User: The target is mitochondrial succinyl-:3-ketoacid-coenzyme A transferase from leotiomyceta, possibly just one domain.

Target sequence: MADKTKIRYTYRGYEAWQASEPQLKKLIQDDTGVEFWIETRSIPPMGIPPPVTKDCVEKLKELDGVEVNEIEEDD

Starting minibinder: RLINNFNYLISLSGPSDPELQREFERFLRENQPDFRDAIDEIQRFLRRVGTADGDEATFSEEERREYQRLHEKILVRLQDRLERRLRARS

The two are predicted to dock like this:
Amino acid sequence: MADKTKIRYTYRGYEAWQASEPQLKKLIQDDTGVEFWIETRSIPPMGIPPPVTKDCVEKLKELDGVEVNEIEEDD
Amino acid sequence: RLINNFNYLISLSGPSDPELQREFERFLRENQPDFRDAIDEIQRFLRRVGTADGDEATFSEEERREYQRLHEKILVRLQDRLERRLRARS
Repeated sequence: MADKTKIRYTYRGYEAWQASEPQLKKLIQDDTGVEFWIETRSIPPMGIPPPVTKDCVEKLKELDGVEVNEIEEDD
Repeated sequence: RLINNFNYLISLSGPSDPELQREFERFLRENQPDFRDAIDEIQRFLRRVGTADGDEATFSEEERREYQRLHEKILVRLQDRLERRLRARS
């Protein structure tokens, strides 16, 4: 049984988005096995991927300029 | 008037082939009626801040956060539906 959670992510500006997006997407792809999910068309974008492990959440929070928040399931 | 369907608000997280893109657009079209009020709320926000195209370069910090919040309300529900759709196909 996977200990996974829903999250939302975004970036603190254009430079953070450009610098951190490749690693952010790789971390999520590796954790979930899913290649694509939905994002806003905003600049910088906000994304809501499939559920990720808590380990993945911690790795994402280490990326420079990335904001990650966990979403409550009953929302 | 310019944001009147999901294609202007929502994208996939990366490049995709034309077949996947068509399937995604179909998925968005099927779901759009359930989100009309939420899309209308975004349109009203854009009219209030004085841009029809969602030009975020002109947003204050508070306006950017509200814009993101309005999108989040849609994305959470829509991603959940996408995940259920993918599970049903397996």

Reply: Every structure and outcome here is a computed prediction, with no measured affinity behind it.

User: In the binder's second helix, E83 forms a salt bridge with target K6 and rests on P50. Does E83R retain, exceed or fall short of the starting design's binding?

Reply: It is predicted to retain it. Arginine loses the bridge and only grazes target P50 and P51, so that charge pair seems dispensable. The starting design stays.

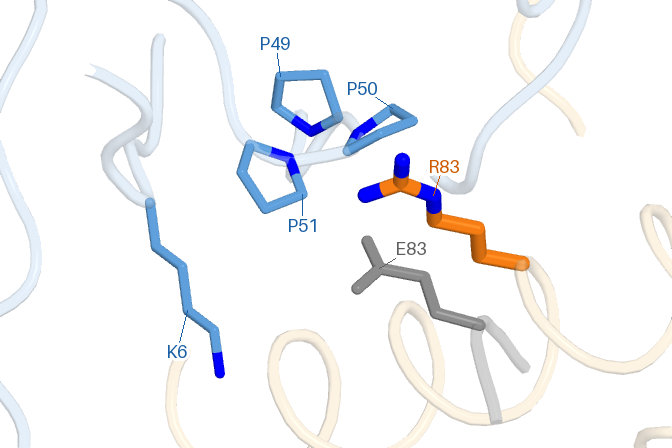
E83R near target K6 and P50, with the old side chain gray, the new one orange and target residues blue. Only one of the repeated predictions is pictured each time, with dashes for its possible hydrogen bonds; the discussion ignores those that don't recur across predictions.

User: On the binder's strand, I10 touches target I38 and hydrogen-bonds through its backbone to R41, while L12 lies against F36. Is I10L+L12W harmful or helpful?

Reply: Neither, by prediction, so it is left out. Those contacts persist, and L10 also reaches target T40. The larger tryptophan finds no new partner.

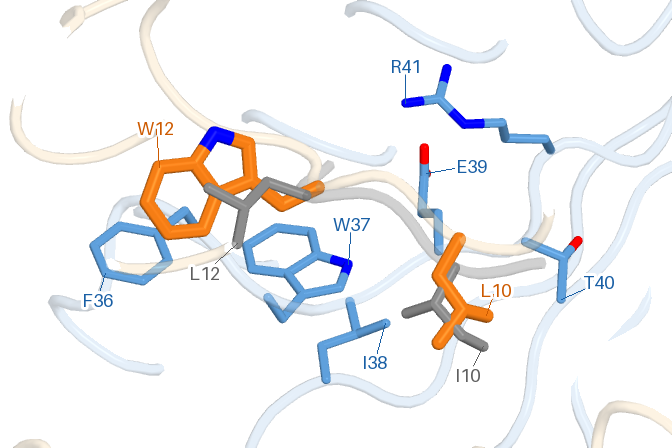
I10L+L12W beside target F36, I38, T40 and R41.

User: Just past that strand, binder S13 hydrogen-bonds to target K25 and W37 and touches E39. Judge I10V+S13K: does binding drop?

Reply: No, predicted binding climbs, making this the best design so far. V10 keeps isoleucine's contacts. K13 retains the backbone pairing with target W37 and trades serine's other hydrogen bonds for a salt bridge to E21. That bridge may help, but the two changes are not separated here.

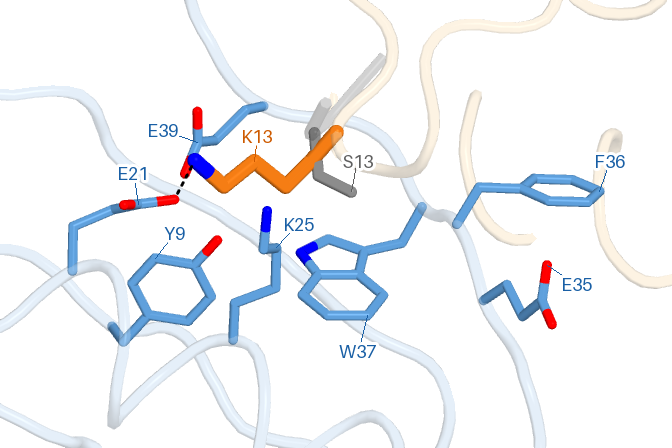
S13K among target E21, K25, W37 and E39.

User: Binder L86, late in the second helix, now touches target F36. If L86M were the only difference from the best design so far, would binding remain the same?

Reply: Yes, in the model. Methionine covers the same ring, plausibly one hydrophobic side chain standing in for another. Leucine stays.

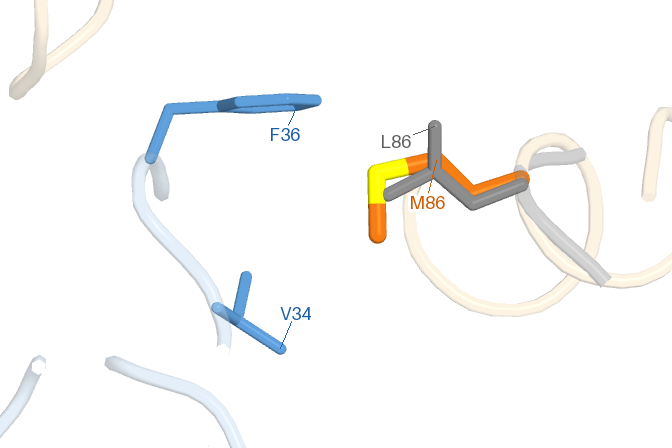
L86M next to target V34 and F36.

User: In a binder loop, E56 touches target S42 and hydrogen-bonds to the backbone of I43. Suppose E56D were present. Would this be a poorer binder?

Reply: No, it is predicted to be about as good, and E56 is kept. The shorter aspartate gives up both contacts for one with target P44, suggesting that glutamate's hydrogen bond adds little.

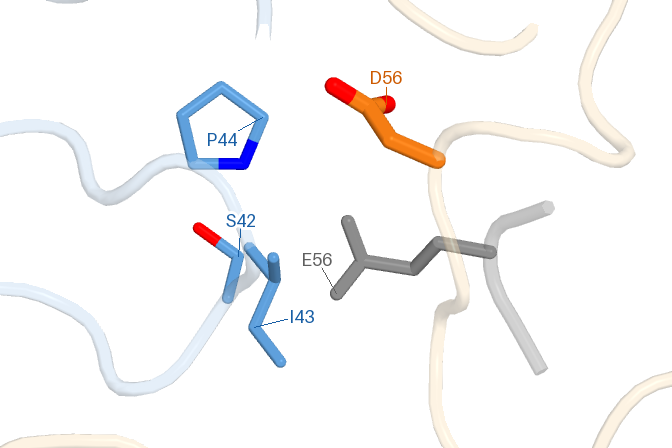
E56D beside target S42, I43 and P44.

User: In the binder's second helix, L75 sits against target E39, T40 and I48, and L82 against F36 and I38. Changing these along with E56, how does E56F+L75K+L82S compare with the best design so far?

Reply: It falls far short in the prediction and is discarded. No reliable binding arrangement emerges. Replacing two interface leucines with a charged and a small polar residue could undo the hydrophobic face, though no single change can be blamed.

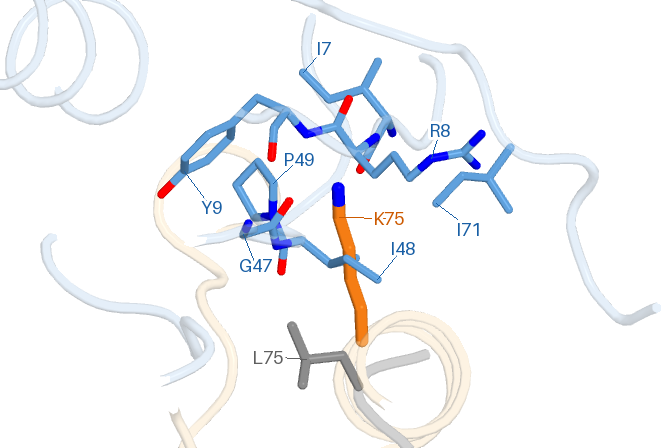
L75K near target R8, G47 and I48, with the mutant laid onto the earlier design's pose.

User: L20, in the binder's first helix, touches target F36. Loop residue G54 has no steady partner, and E56 still meets target S42 and I43. Does L20I+G54M+E56M help or harm the complex?

Reply: It is predicted to help, and all three changes carry forward. Both methionines form backbone hydrogen bonds with target I43, and together they cover R41 through P44, while I20 only brushes F36. Closer pairing of the loops is a likely reason, though no change is isolated.

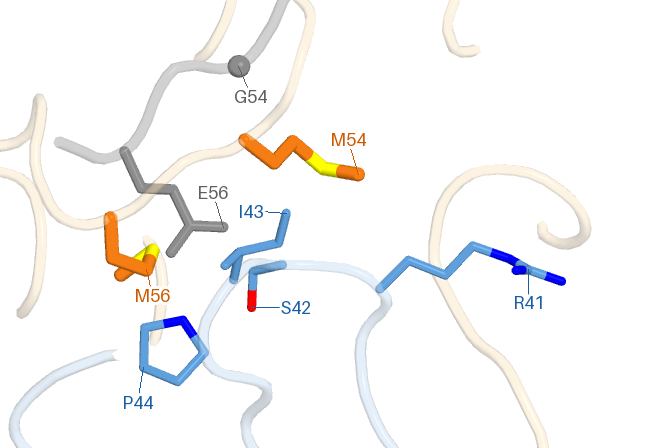
G54M and E56M along target R41 to P44, with the old binder laid onto the new pose.

User: Binder L75 now nestles against target I38 and I48. Does binding drop with L75F?

Reply: Yes, predicted binding drops sharply, and the model cannot place the binder with confidence. Phenylalanine is hydrophobic too, so its broad, rigid ring probably fits this spot poorly. Leucine stays.

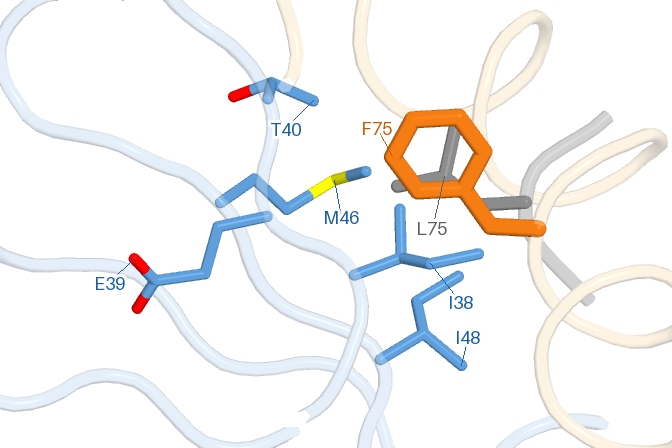
L75F with target I38, T40, M46 and I48.

User: Earlier in that helix, binder Q68 touches target M46. With Q68I alone, would binding stay the same?

Reply: Yes, the predicted level holds, so Q68 remains. Isoleucine adds target R8 and T10, and binder R64 gains a hydrogen bond to T10, while binder V76 leaves target I48. The wider contact brings no clear benefit.

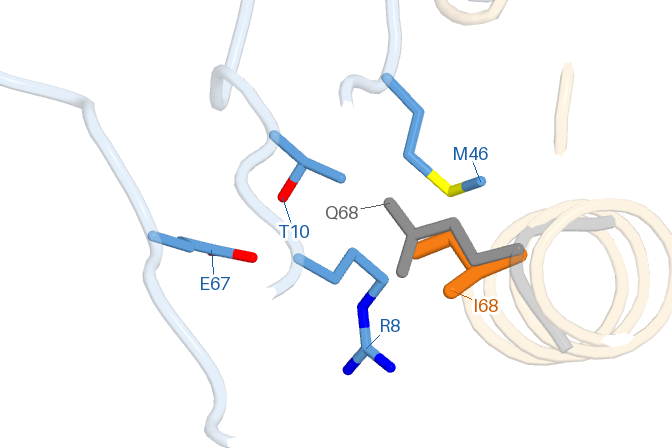
Q68I among target R8, T10, M46 and E67.

User: A turn along, binder H71 leans on target T40. Would H71M make a poorer binder?

Reply: No, a better one by prediction, and it is now the best design so far. Methionine also meets target T40, and binder L75 picks up target E39. The partners hardly change, but a flexible, nonpolar side chain may settle against threonine more snugly than a polar ring.

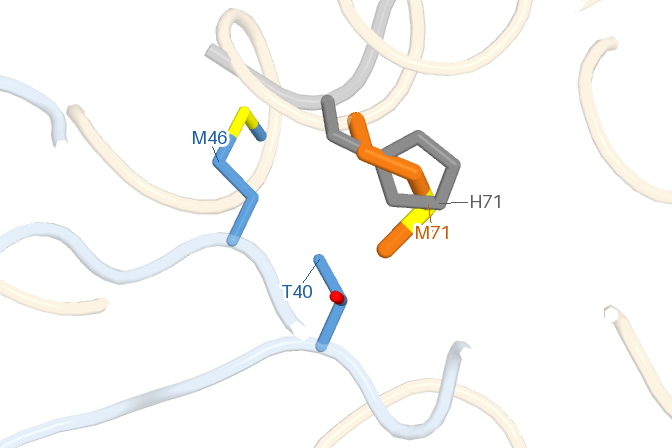
H71M next to target T40 and M46.

User: Binder loop residue Y8 grazes target R41, while helix residues Y67 and Q68 touch target S42 and M46 respectively. Does Y8D+Y67F+Q68I match, beat or trail the best design so far?

Reply: It is predicted to match it and is set aside. D8 forms no salt bridge with target R41, F67 keeps S42, and I68 adds R8. Binder L75 shifts from target I38 and E39 to G47. Neither tyrosine's hydroxyl appears essential.

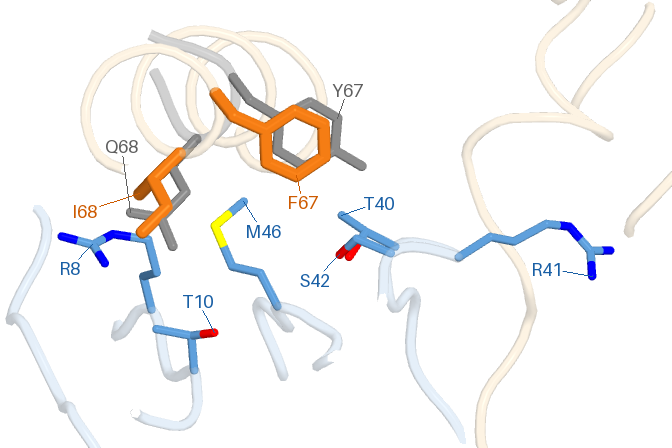
Y67F and Q68I near target R8, S42 and M46.

User: On the binder's strand, S11 pairs backbones with target E39 and touches R41. Is S11R helpful or harmful?

Reply: It is roughly neutral in the model, so serine stays. Arginine makes the same contacts without forming a salt bridge to target E39, and backbone pairing presumably works with either residue.

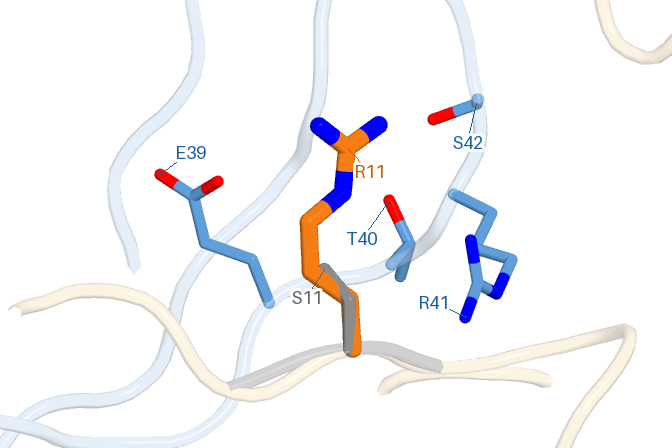
S11R beside target E39 and R41.

User: In the binder's loops, Y8 brushes target R41, L9 pairs backbones with it, and D53 skims target I43. Does Y8K+L9I+D53I lower binding?

Reply: No, predicted binding holds steady, and none is adopted. K8 still brushes target R41, I9 keeps the backbone bond, and I53 has no lasting partner. These side chains seem peripheral.

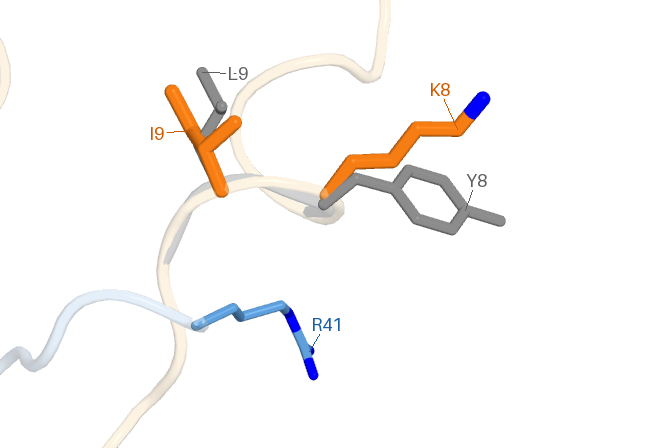
Y8K and L9I near target R41.

User: Binder S11 still meets target E39 and R41, and K13 touches target W37 and E39 while bridging to E21. Would S11R+K13S leave binding unchanged?

Reply: No, it is predicted to increase, and both changes are kept. R11 now forms a salt bridge with target E39, while S13 loses E21 but recovers its hydrogen bonds to K25 and W37. Since S11R alone is neutral, removing the nearby lysine may let arginine engage E39.

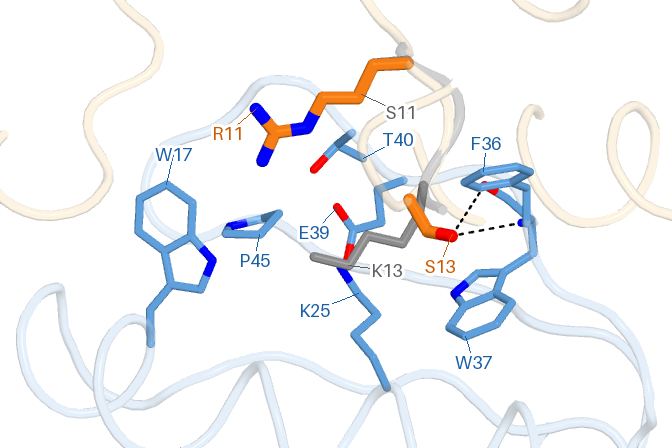
S11R+K13S with target K25, W37 and E39.

User: Binder L9 pairs backbones with target R41. E72, in the second helix, forms a salt bridge with target R8 and touches I48 and I71. Suppose L9P+E72D were present. Would binding be poorer?

Reply: Yes, far poorer by prediction, so both are dropped. P9 keeps the backbone bond, and D72 keeps the bridge but loses both isoleucines. Binder N7 also loses its hydrogen bonds to target R41, and L75 leaves target I38. Proline may distort the loop, or aspartate may suit the helix poorly.

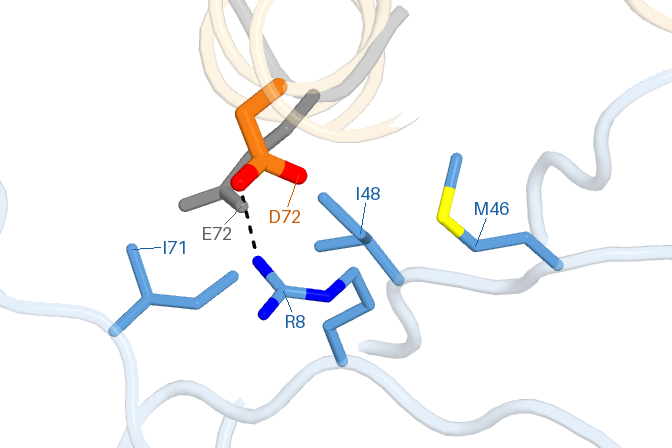
E72D among target R8, M46, I48 and I71.

User: Besides L9 at target R41, binder loop residue D55 grazes target I43, and L82 rests on target I38. Does L9Q+D55N+L82V retain, exceed or fall short of the best design so far?

Reply: Its predicted binding falls far short, and it is not kept. Each new residue holds its predecessor's contact. Binder N7 loses a hydrogen bond to target R41, and binder S16 and E72 lose some packing, but this does not clearly explain so large a fall.

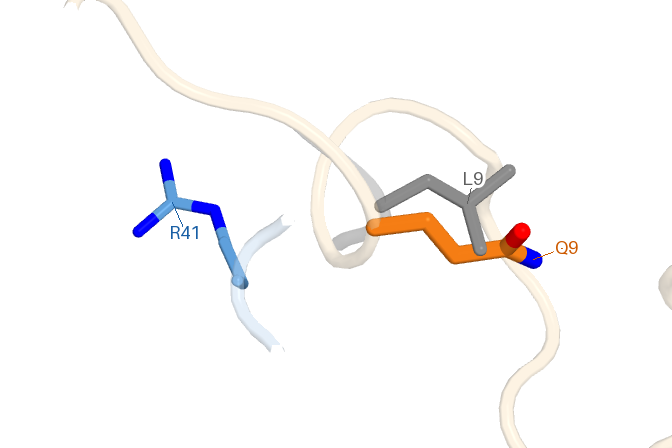
L9Q beside target R41.

User: In the binder's second helix, Q68 touches target M46, E72 meets target R8, I48 and I71, and D80 has no steady partner. Does Q68I+E72T+D80A harm or help?

Reply: The prediction says it helps, and all three carry forward. I68 spreads over target R8, T10 and M46, and T72 hydrogen-bonds to R8 in place of the salt bridge. A80 stays out of contact, while binder R64 bonds to the backbone of target Y11. Q68I alone is neutral in an earlier design, so the gain probably needs at least one of its companions.

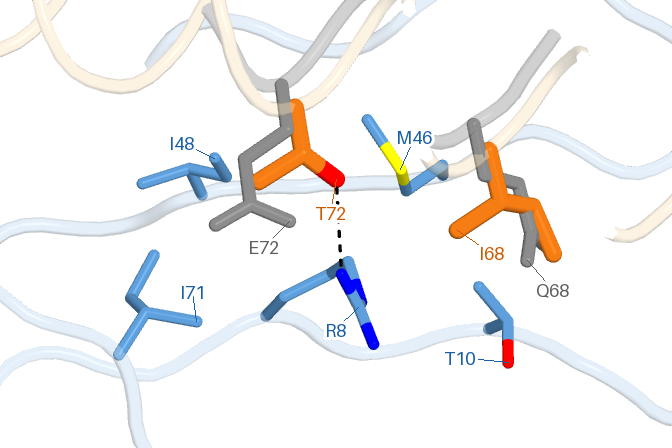
Q68I and E72T near target R8, T10 and M46.

User: Binder S13 hydrogen-bonds to target K25 and W37 and touches E39. Judge S13K in this design: does binding drop?

Reply: No, it is predicted to hold steady, and serine stays. Lysine bridges to target E21 and E39 but keeps only the backbone pairing with W37 among serine's hydrogen bonds. The trade looks even, so the merit of either residue probably depends on the rest of the design.

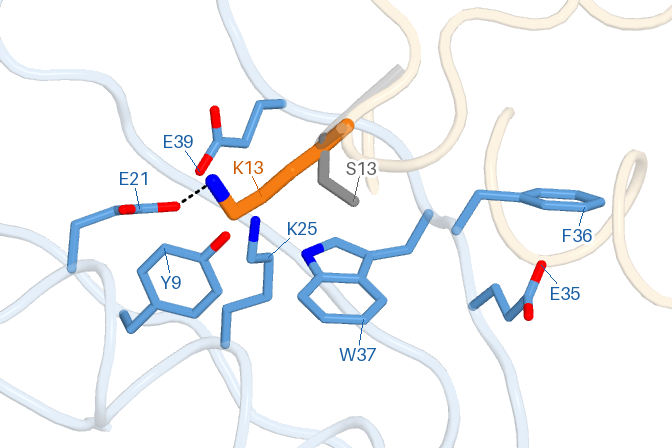
S13K with target E21, K25, W37 and E39.

User: In the same binder loop, P15 skims target F36 and S16 lies against it. With P15T+S16P as the only difference, would binding remain the same?

Reply: Yes, according to the model, so neither is adopted. T15 still skims target F36 and P16 rests on it, suggesting that this loop tolerates moving its proline.

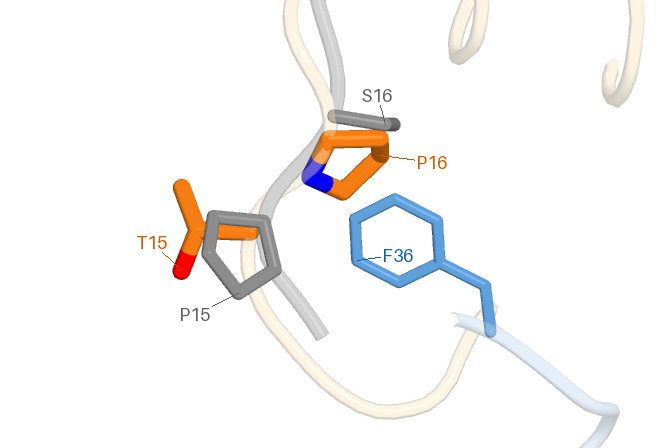
P15T+S16P beside target F36.

User: Which design is best overall?

Reply: The one carrying I10V+S11R+L20I+G54M+E56M+Q68I+H71M+E72T+D80A. It is predicted to bind far better than the start, with a confidently modelled interface.

Its sequence: RLINNFNYLVRLSGPSDPEIQREFERFLRENQPDFRDAIDEIQRFLRRVGTADMDMATFSEEERREYIRLMTKILVRLQARLERRLRARS

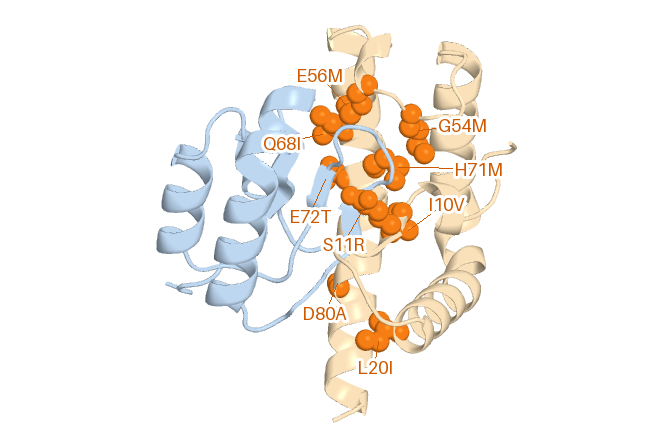
The final complex, with the target pale blue, the binder pale orange and side chains that differ from the start as orange spheres.

User: What does this target want from a binder?

Reply: The predictions favor backbone pairing along target W37 to I43, supplied by binder positions 9 to 13 and by the loop carrying M54 and M56. Arginine at binder position 11 with serine at 13 suits the surface around target E39.

They also favor a largely hydrophobic face over target F36, I38, T40 and I48, made by binder V10, L12, F24, M71, L75, L78 and L82. Methionine at 71 is the one gain traced to a lone change. Binder I68 and T72 sit well at target R8, and salt bridges to target R8 and K6 appear optional.

Avoid phenylalanine at binder position 75, which alone causes a large predicted loss. Treat lysine there, smaller residues at 82, proline or glutamine at 9 and aspartate at 72 with caution, since they appear in much weaker predicted binders, though only alongside other changes.